The target was a DUF6884 domain-containing protein from Flavobacteriales: MAKKVYVTYCSAEKSKETKDLPAIDRYESDRIDYVHALAKQDKARFMILSGKFGLLEPSTKIPYYDHLLKAFETNRLGKTVAKQLKQHKGISIVFHSHWIDKDMQVAPYIEVMTDACELAKIPFELMILDEEVSL

The starting binder was a nanobody (VHH): QVQLVESGGGLVQPGGRLRLSCAASGFTYKIIITQWYRQSPGTERELVAAILKNGQTVDYGDSVKGRFTISRDNAKTTVYLEMNSLKPEDTATYYCSAWDVVQQYWGRGTQVTVSS

Predicted complex (target, then binder):
Amino acid sequence: MAKKVYVTYCSAEKSKETKDLPAIDRYESDRIDYVHALAKQDKARFMILSGKFGLLEPSTKIPYYDHLLKAFETNRLGKTVAKQLKQHKGISIVFHSHWIDKDMQVAPYIEVMTDACELAKIPFELMILDEEVSL
Amino acid sequence: QVQLVESGGGLVQPGGRLRLSCAASGFTYKIIITQWYRQSPGTERELVAAILKNGQTVDYGDSVKGRFTISRDNAKTTVYLEMNSLKPEDTATYYCSAWDVVQQYWGRGTQVTVSS
Repeated sequence: MAKKVYVTYCSAEKSKETKDLPAIDRYESDRIDYVHALAKQDKARFMILSGKFGLLEPSTKIPYYDHLLKAFETNRLGKTVAKQLKQHKGISIVFHSHWIDKDMQVAPYIEVMTDACELAKIPFELMILDEEVSL
Repeated sequence: QVQLVESGGGLVQPGGRLRLSCAASGFTYKIIITQWYRQSPGTERELVAAILKNGQTVDYGDSVKGRFTISRDNAKTTVYLEMNSLKPEDTATYYCSAWDVVQQYWGRGTQVTVSS
């Protein structure tokens, strides 16, 4: 029986603290916090998809960075994420995002996650966030 | 050159059925999401249904729930909208749309008219 892992993508808004921070503290996003709370409520594992680092545990410390995931990067990042996913047995991914029409910047992240899940042979499901949740 | 070509529209009586097709060609990037929209004169386009490249489907709009089904022919790049129990209020131009990792593309639309 597959254990669900809730995932959402990173945010452009970030703490500018110079030291490394846990990913959950680096990203400044009501959406990320909302999905994290949903995962706790549903007793699901939670991860953040970074355009630079791939899948992150919320406690993984990362530096400040300013990088927008581009279309040409998705193949490489997808392979990185697939390798990360293969380290976890018996999981399925529930990717939480706004619909692509509301946030077109999500398209590369959906591509990365679906490719990674296909390569790793892990079930993928997209869960659409309520429109009232911030981007 | 990217093309989305809709077909299968037409005139049908209330309670009838239609199957719309959307044939995709010319994409350089993979299609991530294919969507059906509709628009009646004087209204904004509304999303009807969507299918992701992994086959997951999303239904939109309470007015079509349970009556419309989106599907895809995995052997071809064709996405379908099966429309059942058609009502006069389903009369609209139906548009196919697709997203790749870069942008959204639109078809020219196909007319569906539900009338006695």

Residues are numbered sequentially along each chain, not by an antibody scheme. All structures and binding effects described here were computed, not measured.

The site on the target included the loop residue W99, helical residues from I100 to D115, the strand from F124 to I128, and a further helical patch at A71 and T74. The nanobody's CDR1 lay against the helices, CDR2 reached across to the strand, and CDR3 approached target A71, I100, M104 and P108. Side chains from CDR1, CDR2 and the framework surrounded the target's W99, which is distinct from the binder's own W99 in CDR3. Each mutant was made from, and compared with, the baseline, meaning the best design up to that point.

The first mutant, Q56L/V58M, altered CDR2. Binder Q56 had rested against target E125 and L126 and hydrogen-bonded to the L126 backbone, while V58 had touched target W99. The variant showed much poorer predicted binding, and no reliable complex emerged. A leucine side chain cannot hydrogen-bond to a strand edge, and methionine is longer and more flexible than valine. Either could have been responsible.

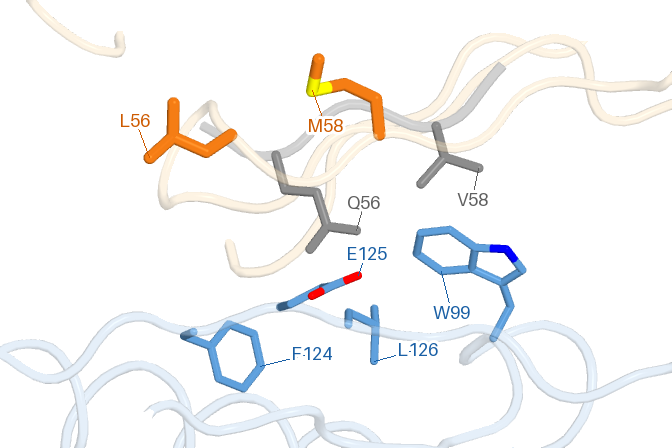
Q56L/V58M beside target W99, F124, E125 and L126, with old side chains in gray, new ones in orange and target residues in blue. These views use one predicted model apiece and draw its polar contacts as dashes; the text goes by what most predictions agree on, which may be fewer bonds.

N54L replaced a CDR2 asparagine that had hydrogen-bonded to the backbone of target F124. In the model, the mutation seemed to hurt binding. The leucine lay against target T114, E118 and F124, but the hydrogen bond was gone. The added surface contact apparently did not make up for leaving a backbone group without its polar partner.

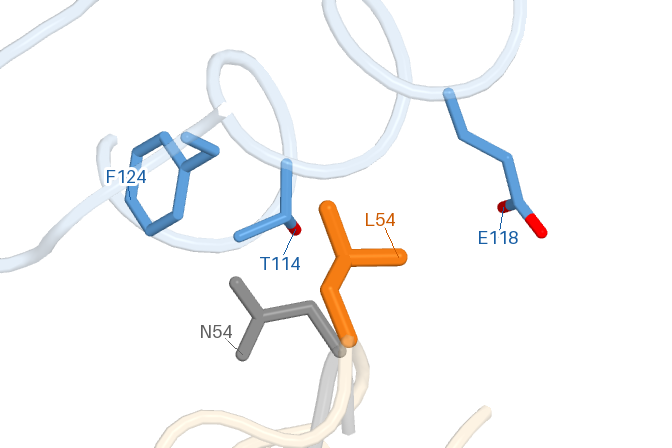
N54L with target T114, E118 and F124.

I32L/L52M exchanged hydrophobic residues in two loops. In CDR1, I32 had contacted target A107, I110 and E111, and in CDR2, L52 had contacted target W99 and L126. On this prediction, the pair would make binding little different, and the baseline was kept. L32 lost target I110 and M52 lost target W99. Elsewhere, binder V58 reached target I128 and Y29 left target A71. Both positions seemed to accept another nonpolar side chain of similar size, although opposing effects could have cancelled.

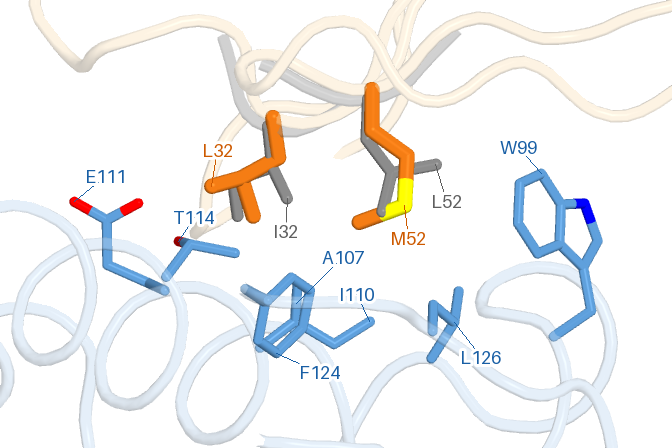
I32L/L52M among target W99, A107, I110, E111, T114, F124 and L126.

K30Y removed a CDR1 lysine that had formed a salt bridge with target D115. With this mutation applied, modelled binding was greatly reduced, and the nanobody could not be placed with confidence. The target's helix carries both E111 and D115 here, so a flexible cation probably suited it better than a bulky, neutral ring.

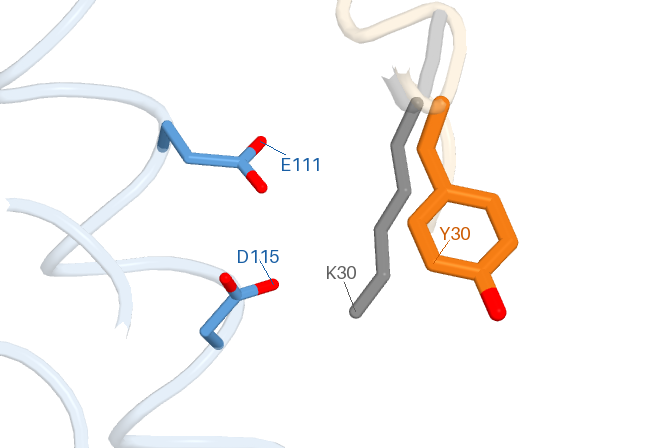
K30Y near target E111 and D115.

Q56N shortened the CDR2 glutamine that lay along target E125 and L126 and bonded to the L126 backbone. In terms of predicted binding, it was a large step backward from the baseline, with no trustworthy arrangement of the complex. Asparagine keeps the amide but has one methylene fewer. The position therefore seemed to need reach as well as hydrogen-bonding ability.

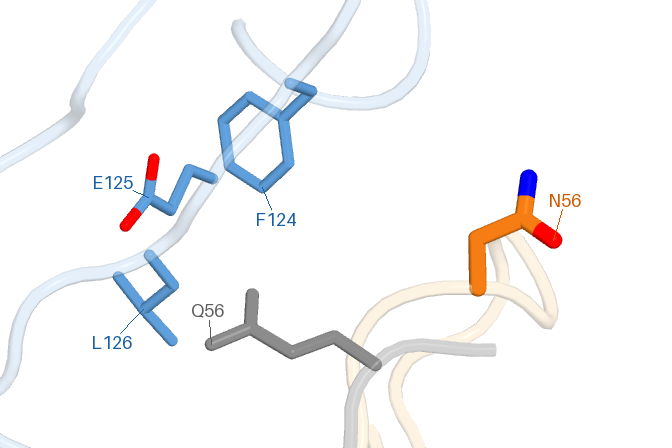
Q56N beside target F124, E125 and L126.

Q35K introduced a charge in CDR1, where the glutamine had touched target W99 and hydrogen-bonded to target D101. Modelling suggested that the binder retained about the same affinity, and the mutation was not adopted. The lysine stayed against target W99 and formed a salt bridge with D101, but binder Y37 lost its hydrogen bond to that aspartate. Binder L47 and L52 also left target W99, while I32 gained target I100 and L52 gained target T114 and F124. The new ion pair seems to have been one part of an even exchange.

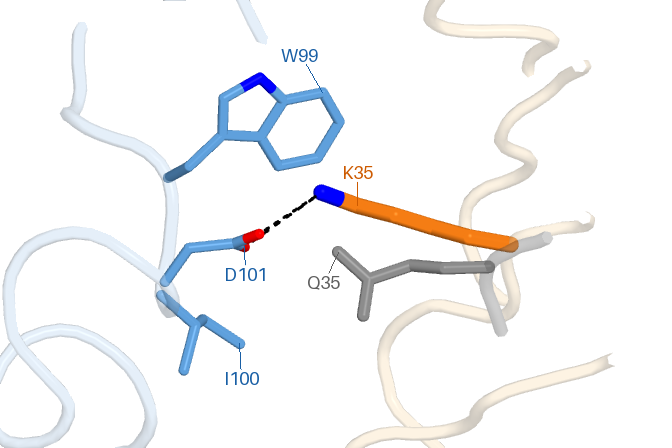
Q35K with target W99, I100 and D101.

I33Y enlarged a CDR1 residue that had made nonpolar contact with target W99 and I100. The variant showed better predicted binding and became the baseline. The tyrosine kept those contacts and added hydrogen bonds to the target's I100 backbone and to D101. Nearby, binder I32 gained target I100, L52 gained F124 and D59 gained W99, while binder Q35 and L52 lost target W99 and Y29 lost A71. Tyrosine probably fitted because its ring could cover the hydrophobic surface while its hydroxyl served the adjoining polar groups.

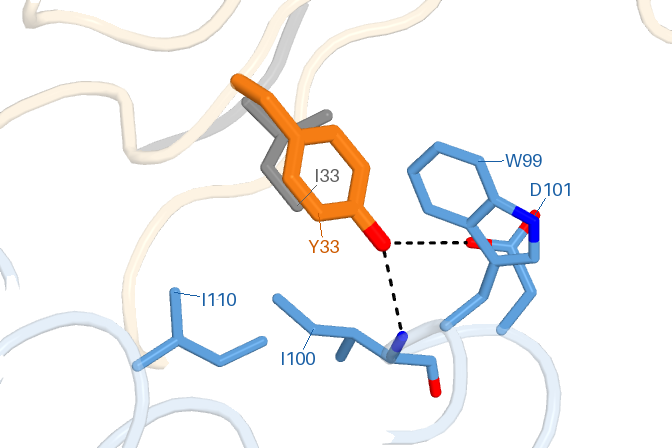
I33Y among target W99, I100, D101 and I110.

K30R/V58I combined conservative mutations in CDR1 and CDR2. In the new baseline, K30 only grazed target E111 and D115, and V58 still rested on target W99. The pair seemed to help binding in the model and was carried forward. R30 formed salt bridges with target D115 and E118, and I58 touched target L126 as well as W99. Arginine's broad guanidinium group can span neighbouring carboxylates, and isoleucine's extra carbon can bridge hydrophobic residues. The gain could not be assigned to either alone.

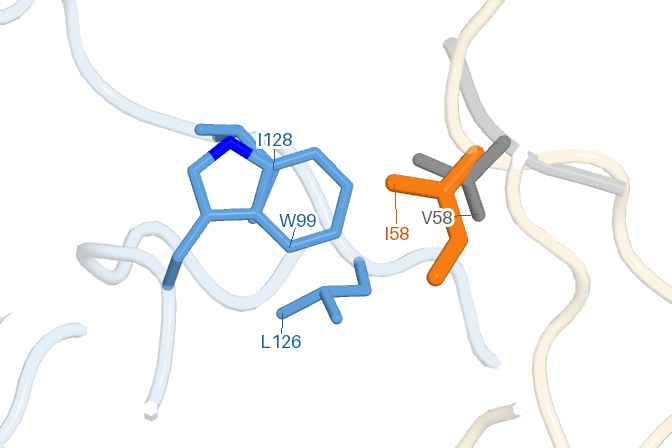
V58I with target W99, L126 and I128.

L52F/K53Y/I58T/D59S reworked much of CDR2. L52 had contacted target T114, F124 and L126. K53 had formed salt bridges with target E111 and D115 and had lain against T114, hydrogen-bonding to it. I58 had touched target W99 and L126, and D59 had touched target W99. On this prediction, the set would make binding far weaker, and it yielded no dependable complex. Losing the charge beside the acidic helix, crowding position 52 and making position 58 polar were all plausible causes that this mutant could not separate.

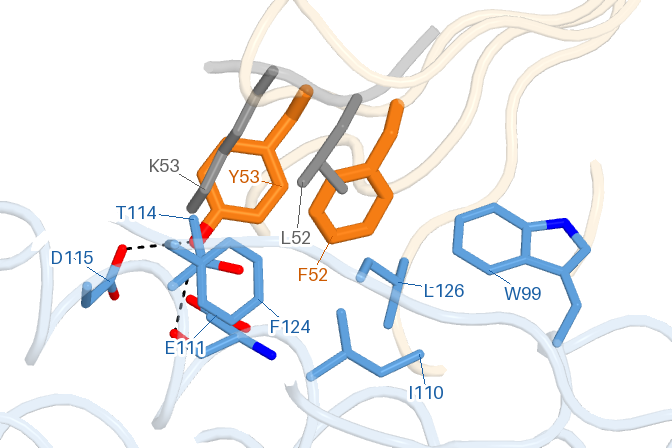
L52F/K53Y amid target W99, I110, E111, T114, D115, F124 and L126.

V101A trimmed a CDR3 valine that contacted target A71, A107, P108 and E111. With it applied, computed binding was roughly maintained, and the baseline stayed as it was. The alanine still touched target A71 and P108. Binder R30 lost its salt bridges with target D115 and E118, and K53 lost its hydrogen bond to target T114. A methyl group appeared sufficient at this position, though the contacts did not explain why those polar losses cost so little.

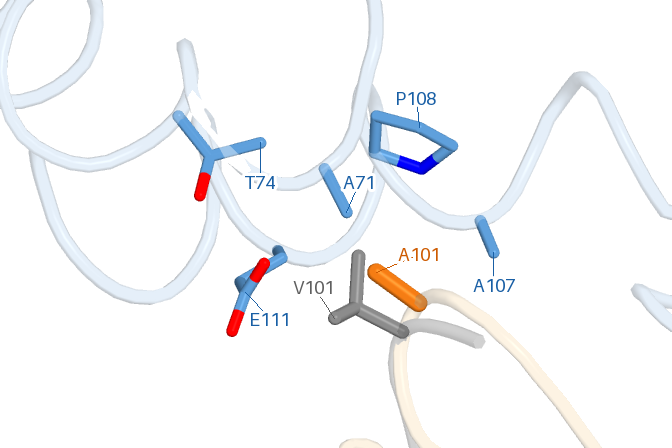
V101A with target A71, T74, A107, P108 and E111.

Y29F/T57I/D100T/V101A joined the same mutation to three peripheral ones. Y29 in CDR1 and T57 in CDR2 had no persistent contact with the target, D100 in CDR3 only brushed target A107, and V101 lay against target A71, A107, P108 and E111. For predicted binding, this was an improvement over the baseline, and all four mutations were kept. F29 and I57 remained out of steady contact, T100 remained marginal, and A101 touched target A71, A107 and P108. Binder R30 exchanged target D115 and E118 for a salt bridge with E111 and hydrogen bonds to T74 and the A71 backbone, while K53 again lost its bond to target T114. Since V101A alone had been neutral, the gain presumably needed at least one of the other mutations, perhaps acting through loop shape or the removal of a negative charge near an acidic surface.

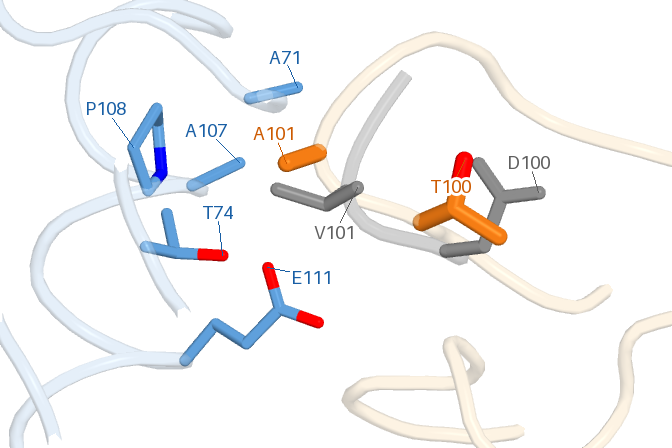
V101A and D100T near target A71, T74, A107, P108 and E111.

A101N placed an amide where the CDR3 alanine had touched target A71, A107 and P108. Modelling suggested that the binder lost affinity. The asparagine kept those contacts and hydrogen-bonded to target E111, and binder N54 gained contact with target T114. However, binder R30 lost its links to target A71, T74 and E111. The amide may have competed with the arginine for this corner of the site, which nonpolar valine or alanine would not do.

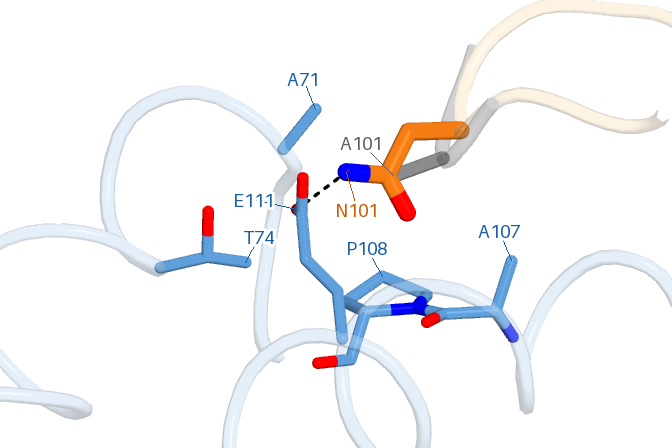
A101N with target A71, T74, A107, P108 and E111.

I32N changed the CDR1 isoleucine that now sat against target I100, A107, I110 and E111. The variant showed far poorer predicted binding and did not settle into a credible complex. Leucine had been tolerated here alongside L52M, so the likely problem was polarity. An amide pressed against this largely hydrocarbon surface would shed water and find few partners to replace it.

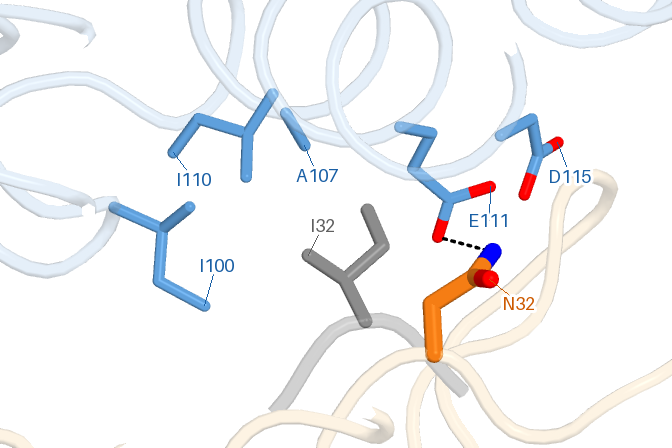
I32N among target I100, A107, I110, E111 and D115.

V102L lengthened a CDR3 residue that had only skimmed target A71 and M104. The mutation seemed neutral for modelled binding and was not retained. The leucine made firmer contact with target A71, while binder R30 lost its hydrogen bond to target T74. Extra bulk at this edge of the interface apparently offered little.

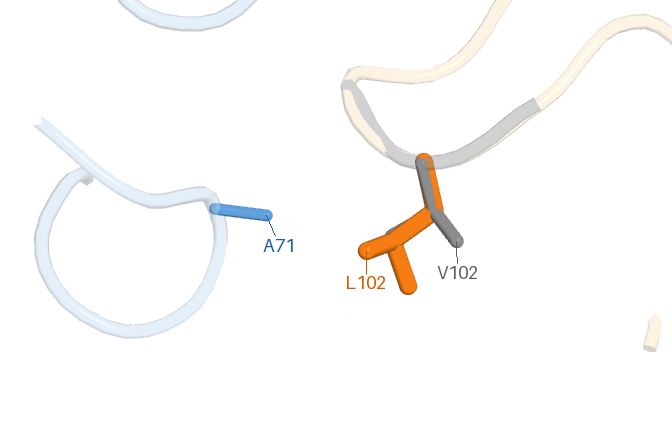
V102L beside target A71.

Y33W/Q35K altered two CDR1 partners of target D101. Y33 had covered target W99 and I100 and hydrogen-bonded to the I100 backbone and D101, and Q35 had also bonded to D101. On this prediction, the pair would make binding much weaker. W33 contacted target W99, I100, I110 and L126 but made none of the tyrosine's hydrogen bonds. K35 touched target W99 and formed a salt bridge with D101. The binder's W99 lost its bond to target D101, R30 lost target T74, and L47 left target W99. Q35K had been neutral in the starting design, so suspicion fell on the larger ring and missing hydroxyl at position 33, although the two mutations may also have interfered with each other.

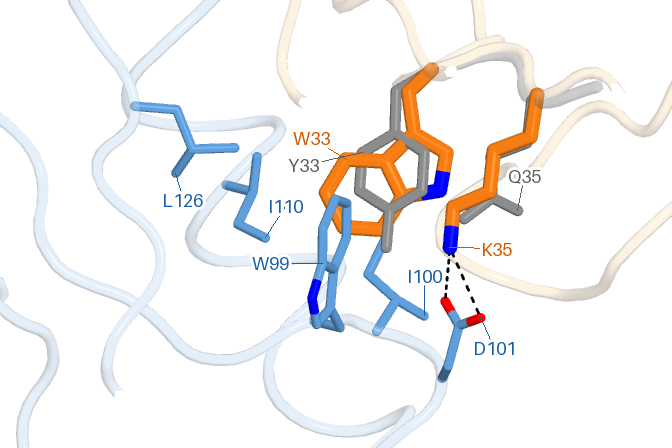
Y33W/Q35K among target W99, I100, D101, I110 and L126.

R30I/W99I put isoleucine into both CDR1 and CDR3. R30 had been linked to the target's A71 backbone, T74 and E111. The binder's W99 had lain against target I100, D101 and M104 and hydrogen-bonded to D101. With both mutations applied, predicted binding was sharply reduced. I30 made only glancing contact with target E111, and I99 touched only target I100. Binder Y33 and Q35 also lost their bonds to target D101 and I32 lost target I100, although K53 regained its bond to target T114. Isoleucine supplies neither a charge nor an indole NH, and the polar network around target D101 seems to have come apart, but the share of each mutation remained unknown.

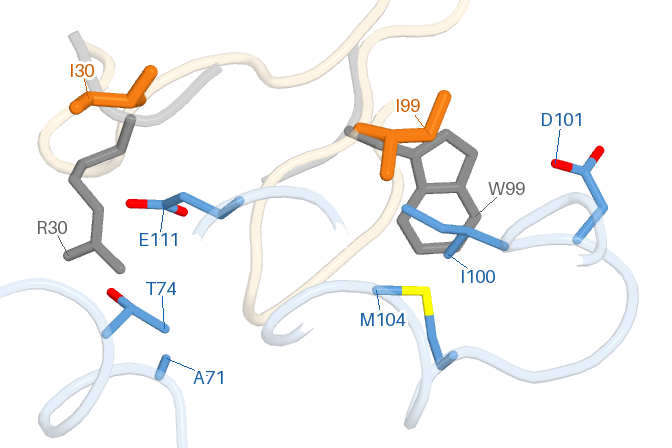
W99I and R30I with target A71, T74, I100, D101, M104 and E111.

The best design overall carried Y29F/K30R/I33Y/T57I/V58I/D100T/V101A. Its interface was modelled with confidence, and it was predicted to bind far better than the starting nanobody.

Its sequence was: QVQLVESGGGLVQPGGRLRLSCAASGFTFRIIYTQWYRQSPGTERELVAAILKNGQIIDYGDSVKGRFTISRDNAKTTVYLEMNSLKPEDTATYYCSAWTAVQQYWGRGTQVTVSS

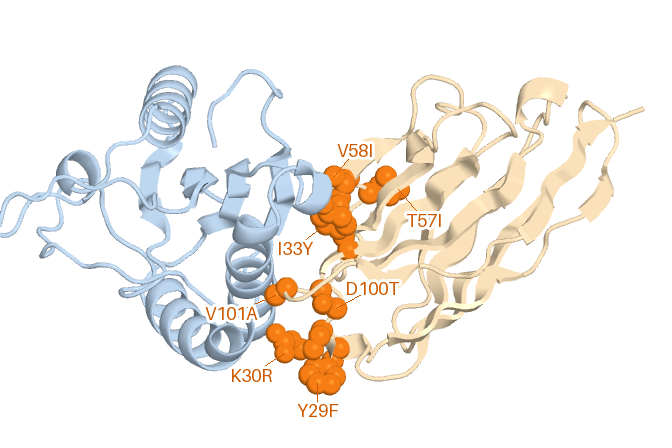
The whole final complex, with the target in pale blue, the binder in pale orange and side chains that differ from the start as orange spheres.

The predictions favored a binder that covered the target's hydrophobic surface while satisfying the polar groups within it. Around target W99, I100 and D101, this meant tyrosine at binder position 33, the best-isolated gain, supported by the hydrogen-bonding Q35, Y37 and W99. Aliphatic residues suited position 32 against the helices and positions 52 and 58 near target L126. The target's strand backbone was best served by asparagine at 54 and the longer glutamine at 56. Its acidic helix favored cations, with arginine at 30 and lysine at 53, though these were usually varied together with other positions. A small nonpolar residue sufficed at binder position 101.

The predictions argued against amides at binder positions 32 and 101, shortening Q56, removing the charge at 30, and trading hydrogen bonds for hydrophobic bulk, as at 54 and probably 33. A new salt bridge or hydrogen bond brought no predicted benefit when it displaced a neighbour already serving the same target residue.